# Substitutions in a minibinder against a LytTR DNA-binding domain protein

The target is a LytTR family transcriptional regulator DNA-binding domain-containing protein from Pseudomonadota.

Target sequence: MDAIASPTLVHIPCVGHQRILLLPESDIHFAYSDVAGVHVRSLEQQADTQLTLKTLEERTALVRCHRQYLVRLSCVAEIKLLDNGLATLLMKTGDSVPVSRRYLKKLKSLLTL

Starting minibinder: MSAISRLKNKIDFVEYMIEDIKERMKAFRGKDEGQYRFWRRLYRYYRRLYRRFKRLLRLLERLAAQ

All structures and binding outcomes here are computed by a model, and none is measured.

## Design 1: M17I

M17I comes out far behind the starting sequence in the prediction. Met17, in the binder's first helix, only grazes the target's His66 and Gln68, yet with isoleucine the model cannot place the binder reliably. Such light contact does not explain the loss, though a β-branched side chain may fit poorly where flexible methionine does. The start remains the template, meaning the best design so far.

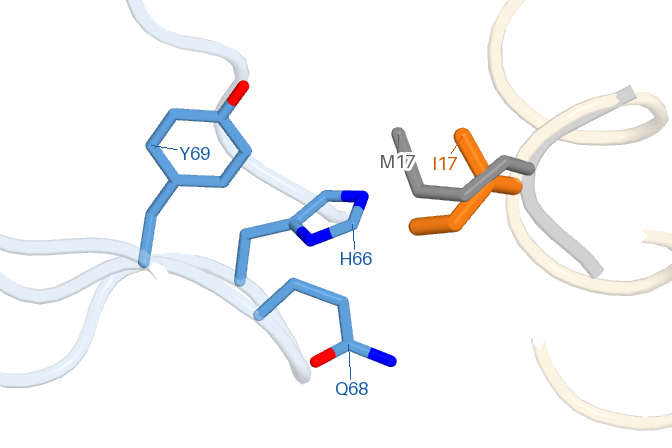
M17I laid onto the earlier pose near target His66, Gln68 and Tyr69, with the old side chain gray, the new one orange and target residues blue. Here and below, any dashes link polar atoms that lie close in one sampled model; the text goes by what most predictions agree on, which may be fewer bonds.

## Design 2: F13I and R24M

Together, F13I and R24M make a much poorer predicted binder, with no dependable pose. In the template's first helix, Phe13 rests against target Gln68, while Arg24 lies on target Leu86 and Pro98 and hydrogen-bonds to the backbone of Ala87 and Val99. Methionine cannot replace those bonds, a plausible cause, but either substitution could be responsible.

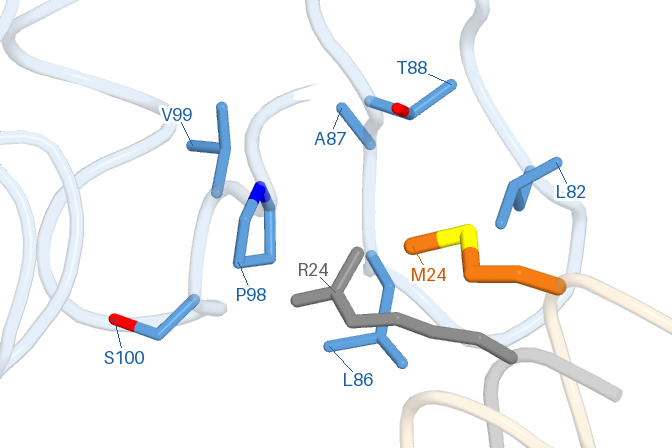
R24M with target Leu86, Ala87, Pro98, Val99 and their neighbors.

## Design 3: D20S

The calculation strongly disfavors D20S. Asp20, in the first helix, hydrogen-bonds to target His66, and the serine variant has no convincing placement. Serine can also form hydrogen bonds, but it is shorter and uncharged, so it probably cannot stand in for the carboxylate.

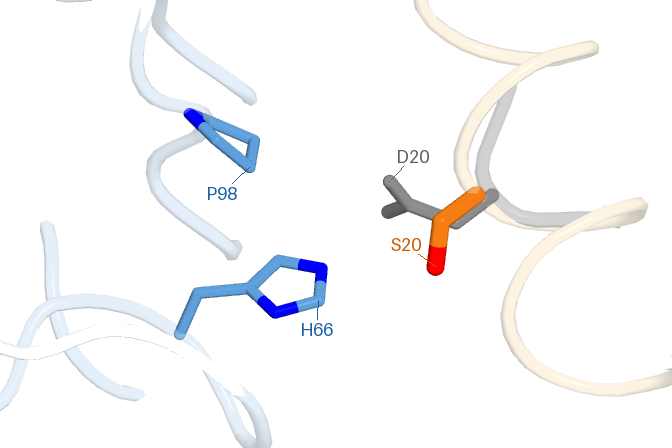
D20S laid onto the earlier pose beside target His66 and Pro98.

## Design 4: M17L and E23S

Combining M17L with E23S is predicted to impair binding severely, leaving the pose uncertain. The binder's Glu23 forms a salt bridge with target Arg101 and a backbone-mediated hydrogen bond with Asn84. Serine gives up the charge that bridge needs. However, position 17 has already proved sensitive, so leucine may contribute to the loss.

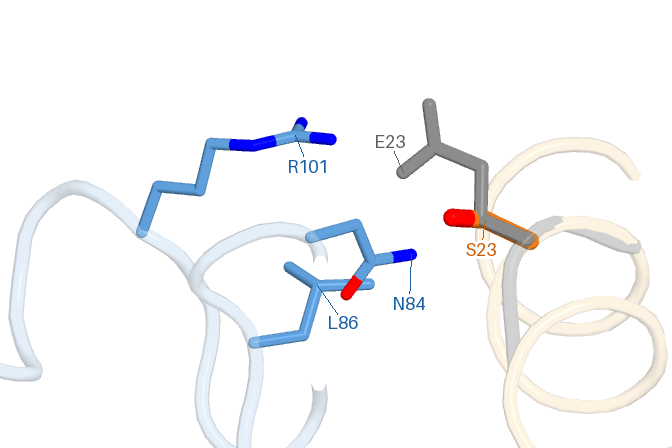
E23S laid onto the earlier pose near target Asn84, Leu86 and Arg101.

## Design 5: F13Q

F13Q comes out ahead in the prediction. Where Phe13 simply leans on target Gln68, glutamine keeps that contact, adds a hydrogen bond to it and also packs against target Asp34. An amide seems better suited than a nonpolar ring to these polar neighbors. This design becomes the template.

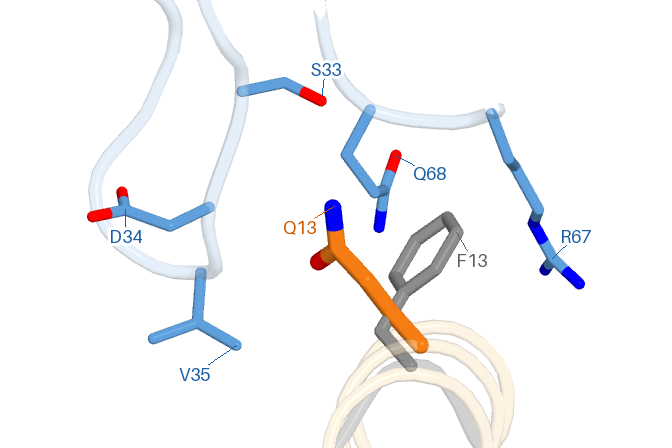
F13Q among target Ser33, Asp34, Val35, Arg67 and Gln68.

## Design 6: K10A and Y16V

With K10A and Y16V, the design is far inferior by the score and lacks a trustworthy pose. Along the template's first helix, Lys10 touches target Val35, and Tyr16 lies against target His66 and Arg67. Both replacements are smaller and presumably cover less of the target, but their effects cannot be separated.

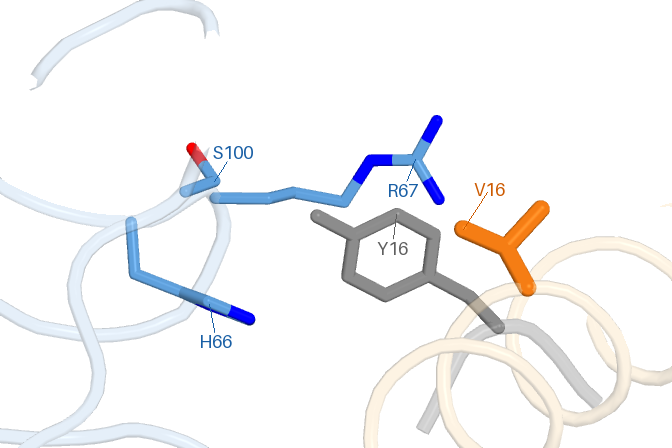
Y16V near target His66, Arg67 and Ser100.

## Design 7: Q13H and D20H

The pair Q13H and D20H falls far behind in the prediction, and no clear binding arrangement emerges. It replaces two hydrogen-bonding binder residues: Gln13, paired with target Gln68, and Asp20, paired with target His66. Histidine is polar, but its rigid ring presents donors and acceptors differently. Either change could account for the result.

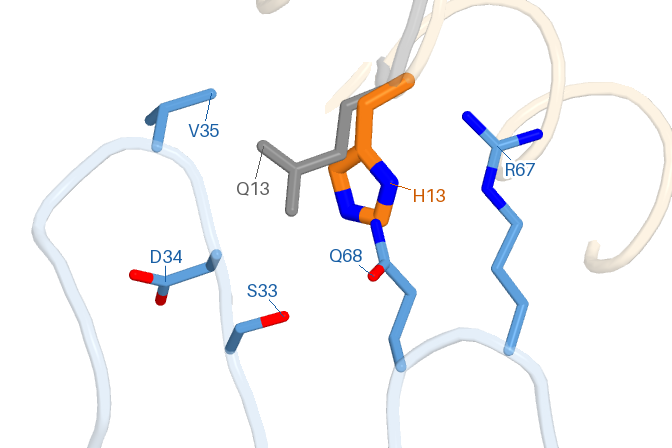
Q13H laid onto the earlier pose near target Asp34, Val35 and Gln68.

## Design 8: Q35E

Q35E yields a much poorer predicted binder. Gln35, in the binder's second helix, hydrogen-bonds to target Ser96, whereas the glutamate variant cannot be positioned with confidence. The two side chains are nearly the same shape, so the likely problem is the added negative charge or the loss of the amide's hydrogen-bond donor.

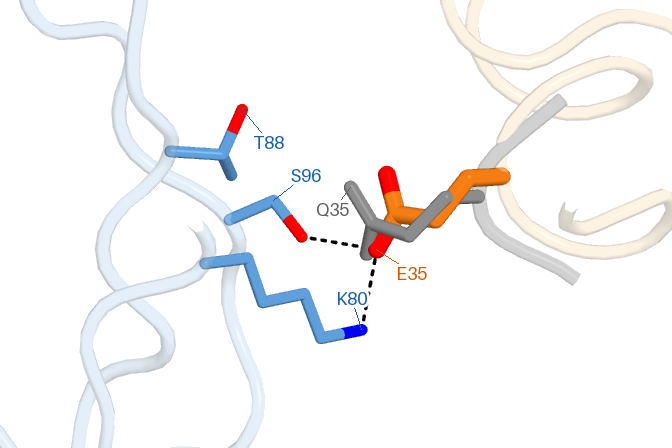
Q35E with target Lys80, Thr88 and Ser96.

## Design 9: Q13Y

Q13Y is disfavored by the calculation. The binder's Tyr13 packs against target Asp34, Val35 and Gln68 and hydrogen-bonds to the backbone of Ser33, but lacks glutamine's hydrogen bond to Gln68. Touching more residues does not guarantee a better prediction. As with phenylalanine, a bulky ring appears less suitable here than an amide, and Gln13 stays.

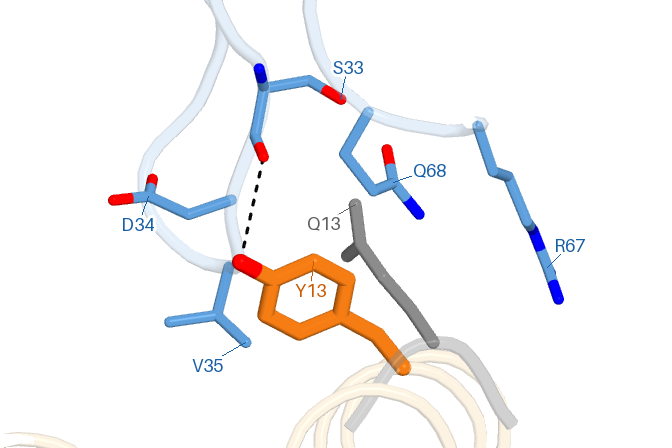
Q13Y among target Ser33, Asp34, Val35, Arg67 and Gln68.

## Design 10: K31F

K31F leaves predicted binding about the same. Lys31, in the loop between the binder's helices, forms a salt bridge with target Asp83, while phenylalanine makes no lasting contact. The bridge seems dispensable, perhaps because water competes for both charges. With no gain, the template keeps lysine.

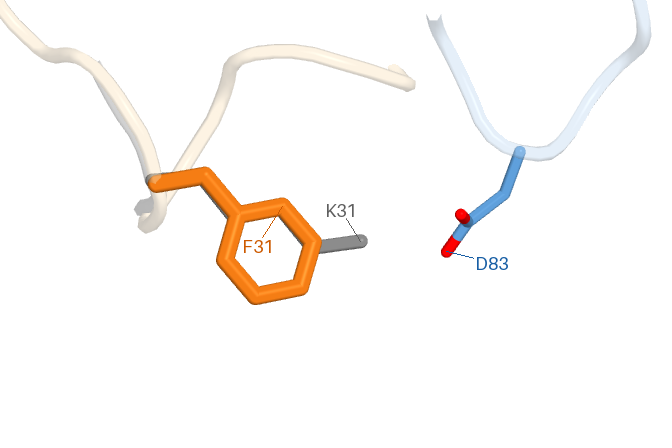
K31F near target Asp83.

## Design 11: L49M and F53T

L49M with F53T is roughly level with the template by the score. Both original residues, in the second helix, pack against target Val35. Met49 maintains that contact and Thr53 does not. Meanwhile, the binder's Tyr45 gains a hydrogen bond to target Asp34, and Tyr46 packs against the same residue. These gains may offset the loss, or Phe53 may matter little. Neither substitution is kept.

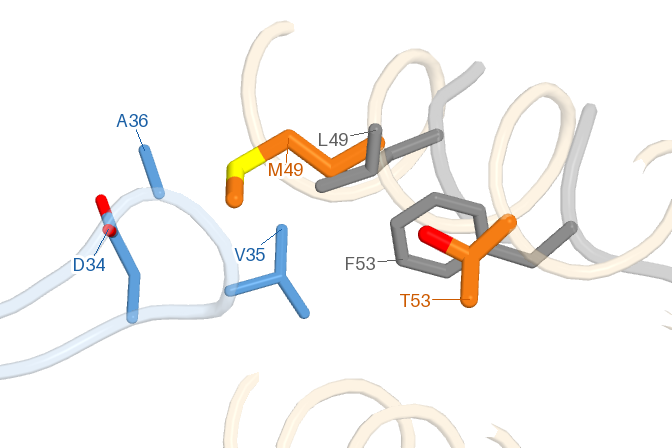
L49M and F53T near target Asp34, Val35 and Ala36.

## Design 12: Y16H

A large impairment of binding is predicted for Y16H. The binder's Tyr16 packs against target His66 and Arg67, and with histidine the pose becomes unreliable. This substitution shows that position 16 is sensitive on its own. Histidine, like the earlier valine, offers less surface, suggesting that this patch needs a broad ring.

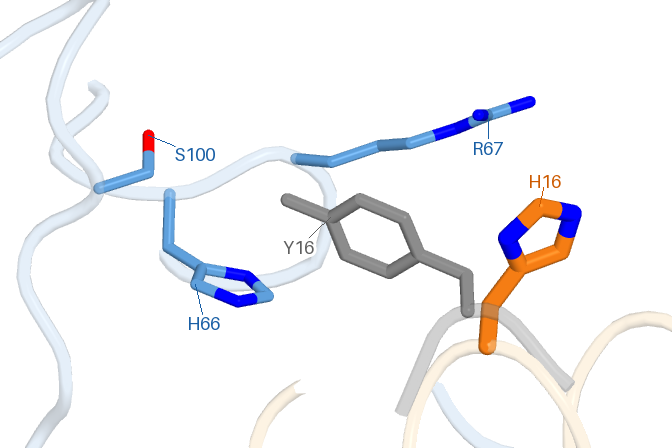
Y16H near target His66, Arg67 and Ser100.

## Design 13: D20N

D20N is far inferior by the score, and the model settles on no credible pose. Asparagine nearly matches the size of the binder's Asp20 but lacks its charge. Given the serine and histidine variants too, the hydrogen bond to target His66 appears to need a negatively charged acceptor.

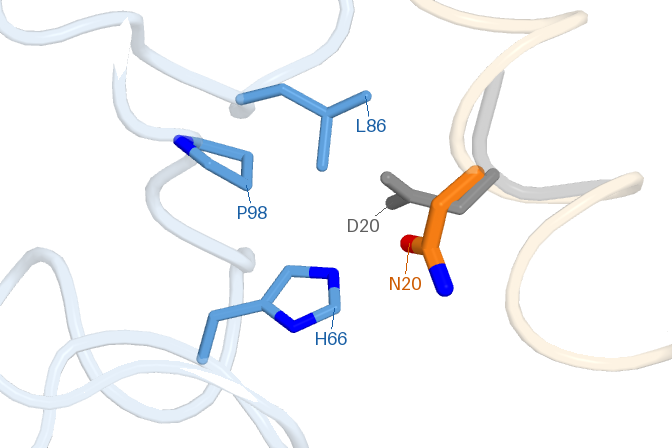
D20N laid onto the earlier pose near target His66, Leu86 and Pro98.

## Design 14: R24M and F28W

The calculation heavily disfavors R24M combined with F28W, giving no secure placement. In this template, Arg24 hydrogen-bonds to target Thr88 as well as to the backbone of Ala87 and Val99. Phe28, toward the end of the first helix, rests on target Leu82. R24M is common to this design and design 2, which casts suspicion on it without isolating it.

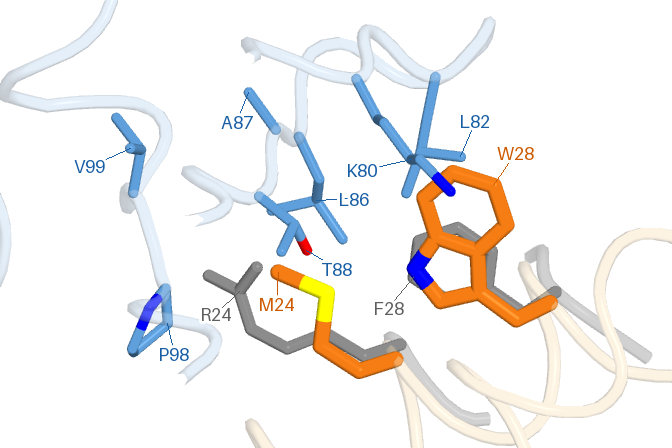
R24M and F28W near target Leu82, Leu86, Ala87, Thr88, Pro98 and Val99.

## Design 15: F28W and F38Y

Pairing F28W with F38Y gives a better predicted binder. Trp28 extends across target Lys80 as well as Leu82, and Tyr38, in the second helix, packs on target Ser96 as phenylalanine does. The binder's Gln35 gains packing and a hydrogen bond with target Thr88, and Asp20 sits more snugly against target His66. In exchange, Arg24 loses its bond to Thr88, Gln13 its packing on Gln68, and Ala27 its packing on Leu82.

The larger indole may cover the target's strand better, but neither substitution can be credited alone. Its acceptance here further implicates R24M in design 14. Both substitutions enter the template.

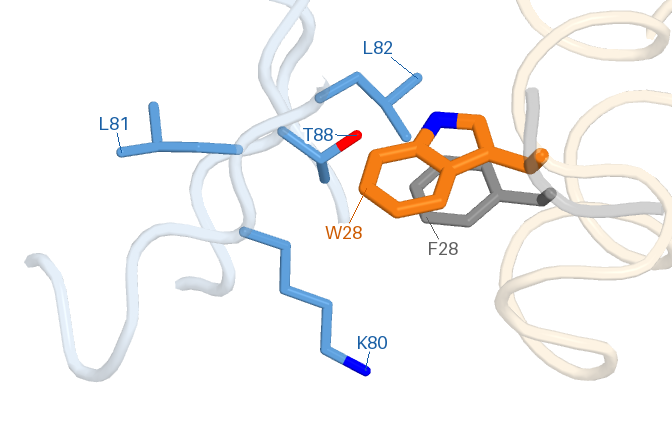
F28W with target Lys80, Leu81, Leu82 and Thr88.

## Design 16: A27G

A27G is predicted to improve binding. Ala27, in the first helix, only brushes target Leu82, Asn84 and Leu86, and glycine brushes Leu82 alone. Farther along the interface, the binder's Met17 now packs against target His66. Glycine usually destabilizes helices, but removing the methyl group may let this one settle closer, an idea the contacts do not establish. Gly27 joins the template.

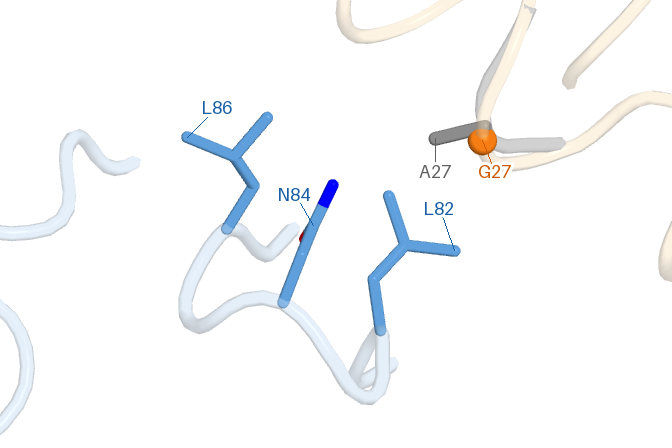
A27G near target Leu82, Asn84 and Leu86.

## Design 17: R24H

R24H comes out far behind in the prediction. The binder's His24 still packs on target Leu86 and Pro98, but the hydrogen bonds to the backbone of Ala87 and Val99 disappear. A new bond from Trp28 to target Thr88 does not compensate. Packing alone seems insufficient: neither histidine nor methionine matches arginine's combination of reach and hydrogen-bond donors.

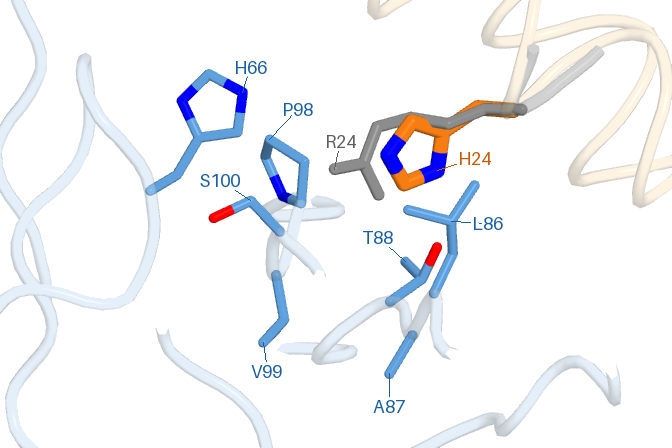
R24H with target Leu86, Ala87, Thr88, Pro98 and Val99.

## Design 18: Q13M

Q13M is strongly disfavored by the calculation, with no reliable pose. By now the only steady contact of the binder's Gln13 is packing against target Asp34, which hardly explains so large a drop. Methionine has similar length and flexibility, so the amide's polarity probably matters in these surroundings.

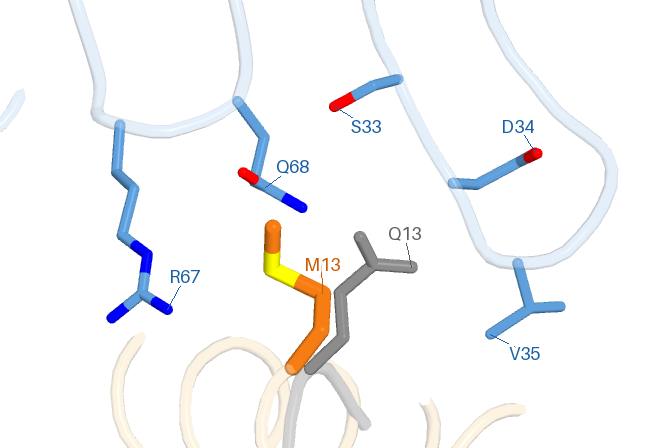
Q13M laid onto the earlier pose near target Asp34, Val35 and Gln68.

## The final design

The best overall is design 16, carrying F13Q, A27G, F28W and F38Y. It is a far better predicted binder than the start, and its interface is modelled with confidence.

Final sequence: MSAISRLKNKIDQVEYMIEDIKERMKGWRGKDEGQYRYWRRLYRYYRRLYRRFKRLLRLLERLAAQ

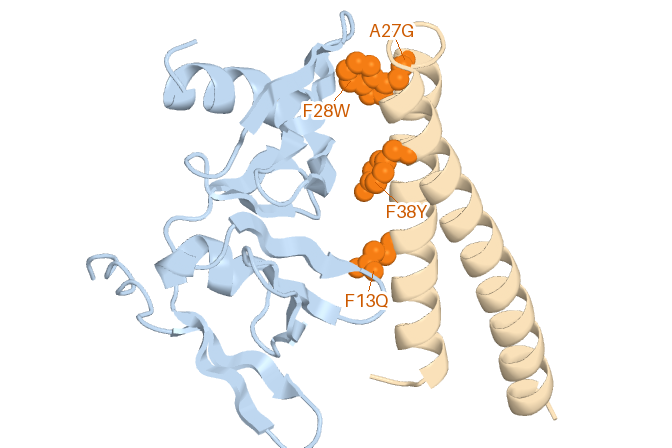
The final complex, with the target pale blue, the binder pale orange and side chains that differ from the start as orange spheres.

## What the target wants from a binder

The predictions favor a first helix with closely matched side chains. At binder position 24, they favor arginine, lying across target Leu86 and Pro98 and bonding to the backbone of Ala87 and Val99. Around target His66, they favor a carboxylate at 20, a broad aromatic ring at 16 and methionine at 17. Beside target Asp34, glutamine at 13 is preferred to aromatic rings or methionine. Glu23 pairs with target Arg101, though its importance is not tested alone.

Near target Lys80 and Leu82, the calculations favor glycine at binder position 27 and tryptophan at 28, the latter in combination with Tyr38. On the second helix, they favor a neutral amide at 35, facing target Thr88 and Ser96. The binder's Asp32 and Trp39 contact target Lys80 and Pro98, respectively, but are never varied. Position 31 and the pair 49 and 53 appear more forgiving.

The changes to avoid, by these predictions, are removing the charge at 20, adding a negative one at 35, shrinking the side chain at 16, placing isoleucine at 17 and giving up Arg24's hydrogen bonds. Even swaps between residues of nearly identical shape can carry a large predicted cost against this target.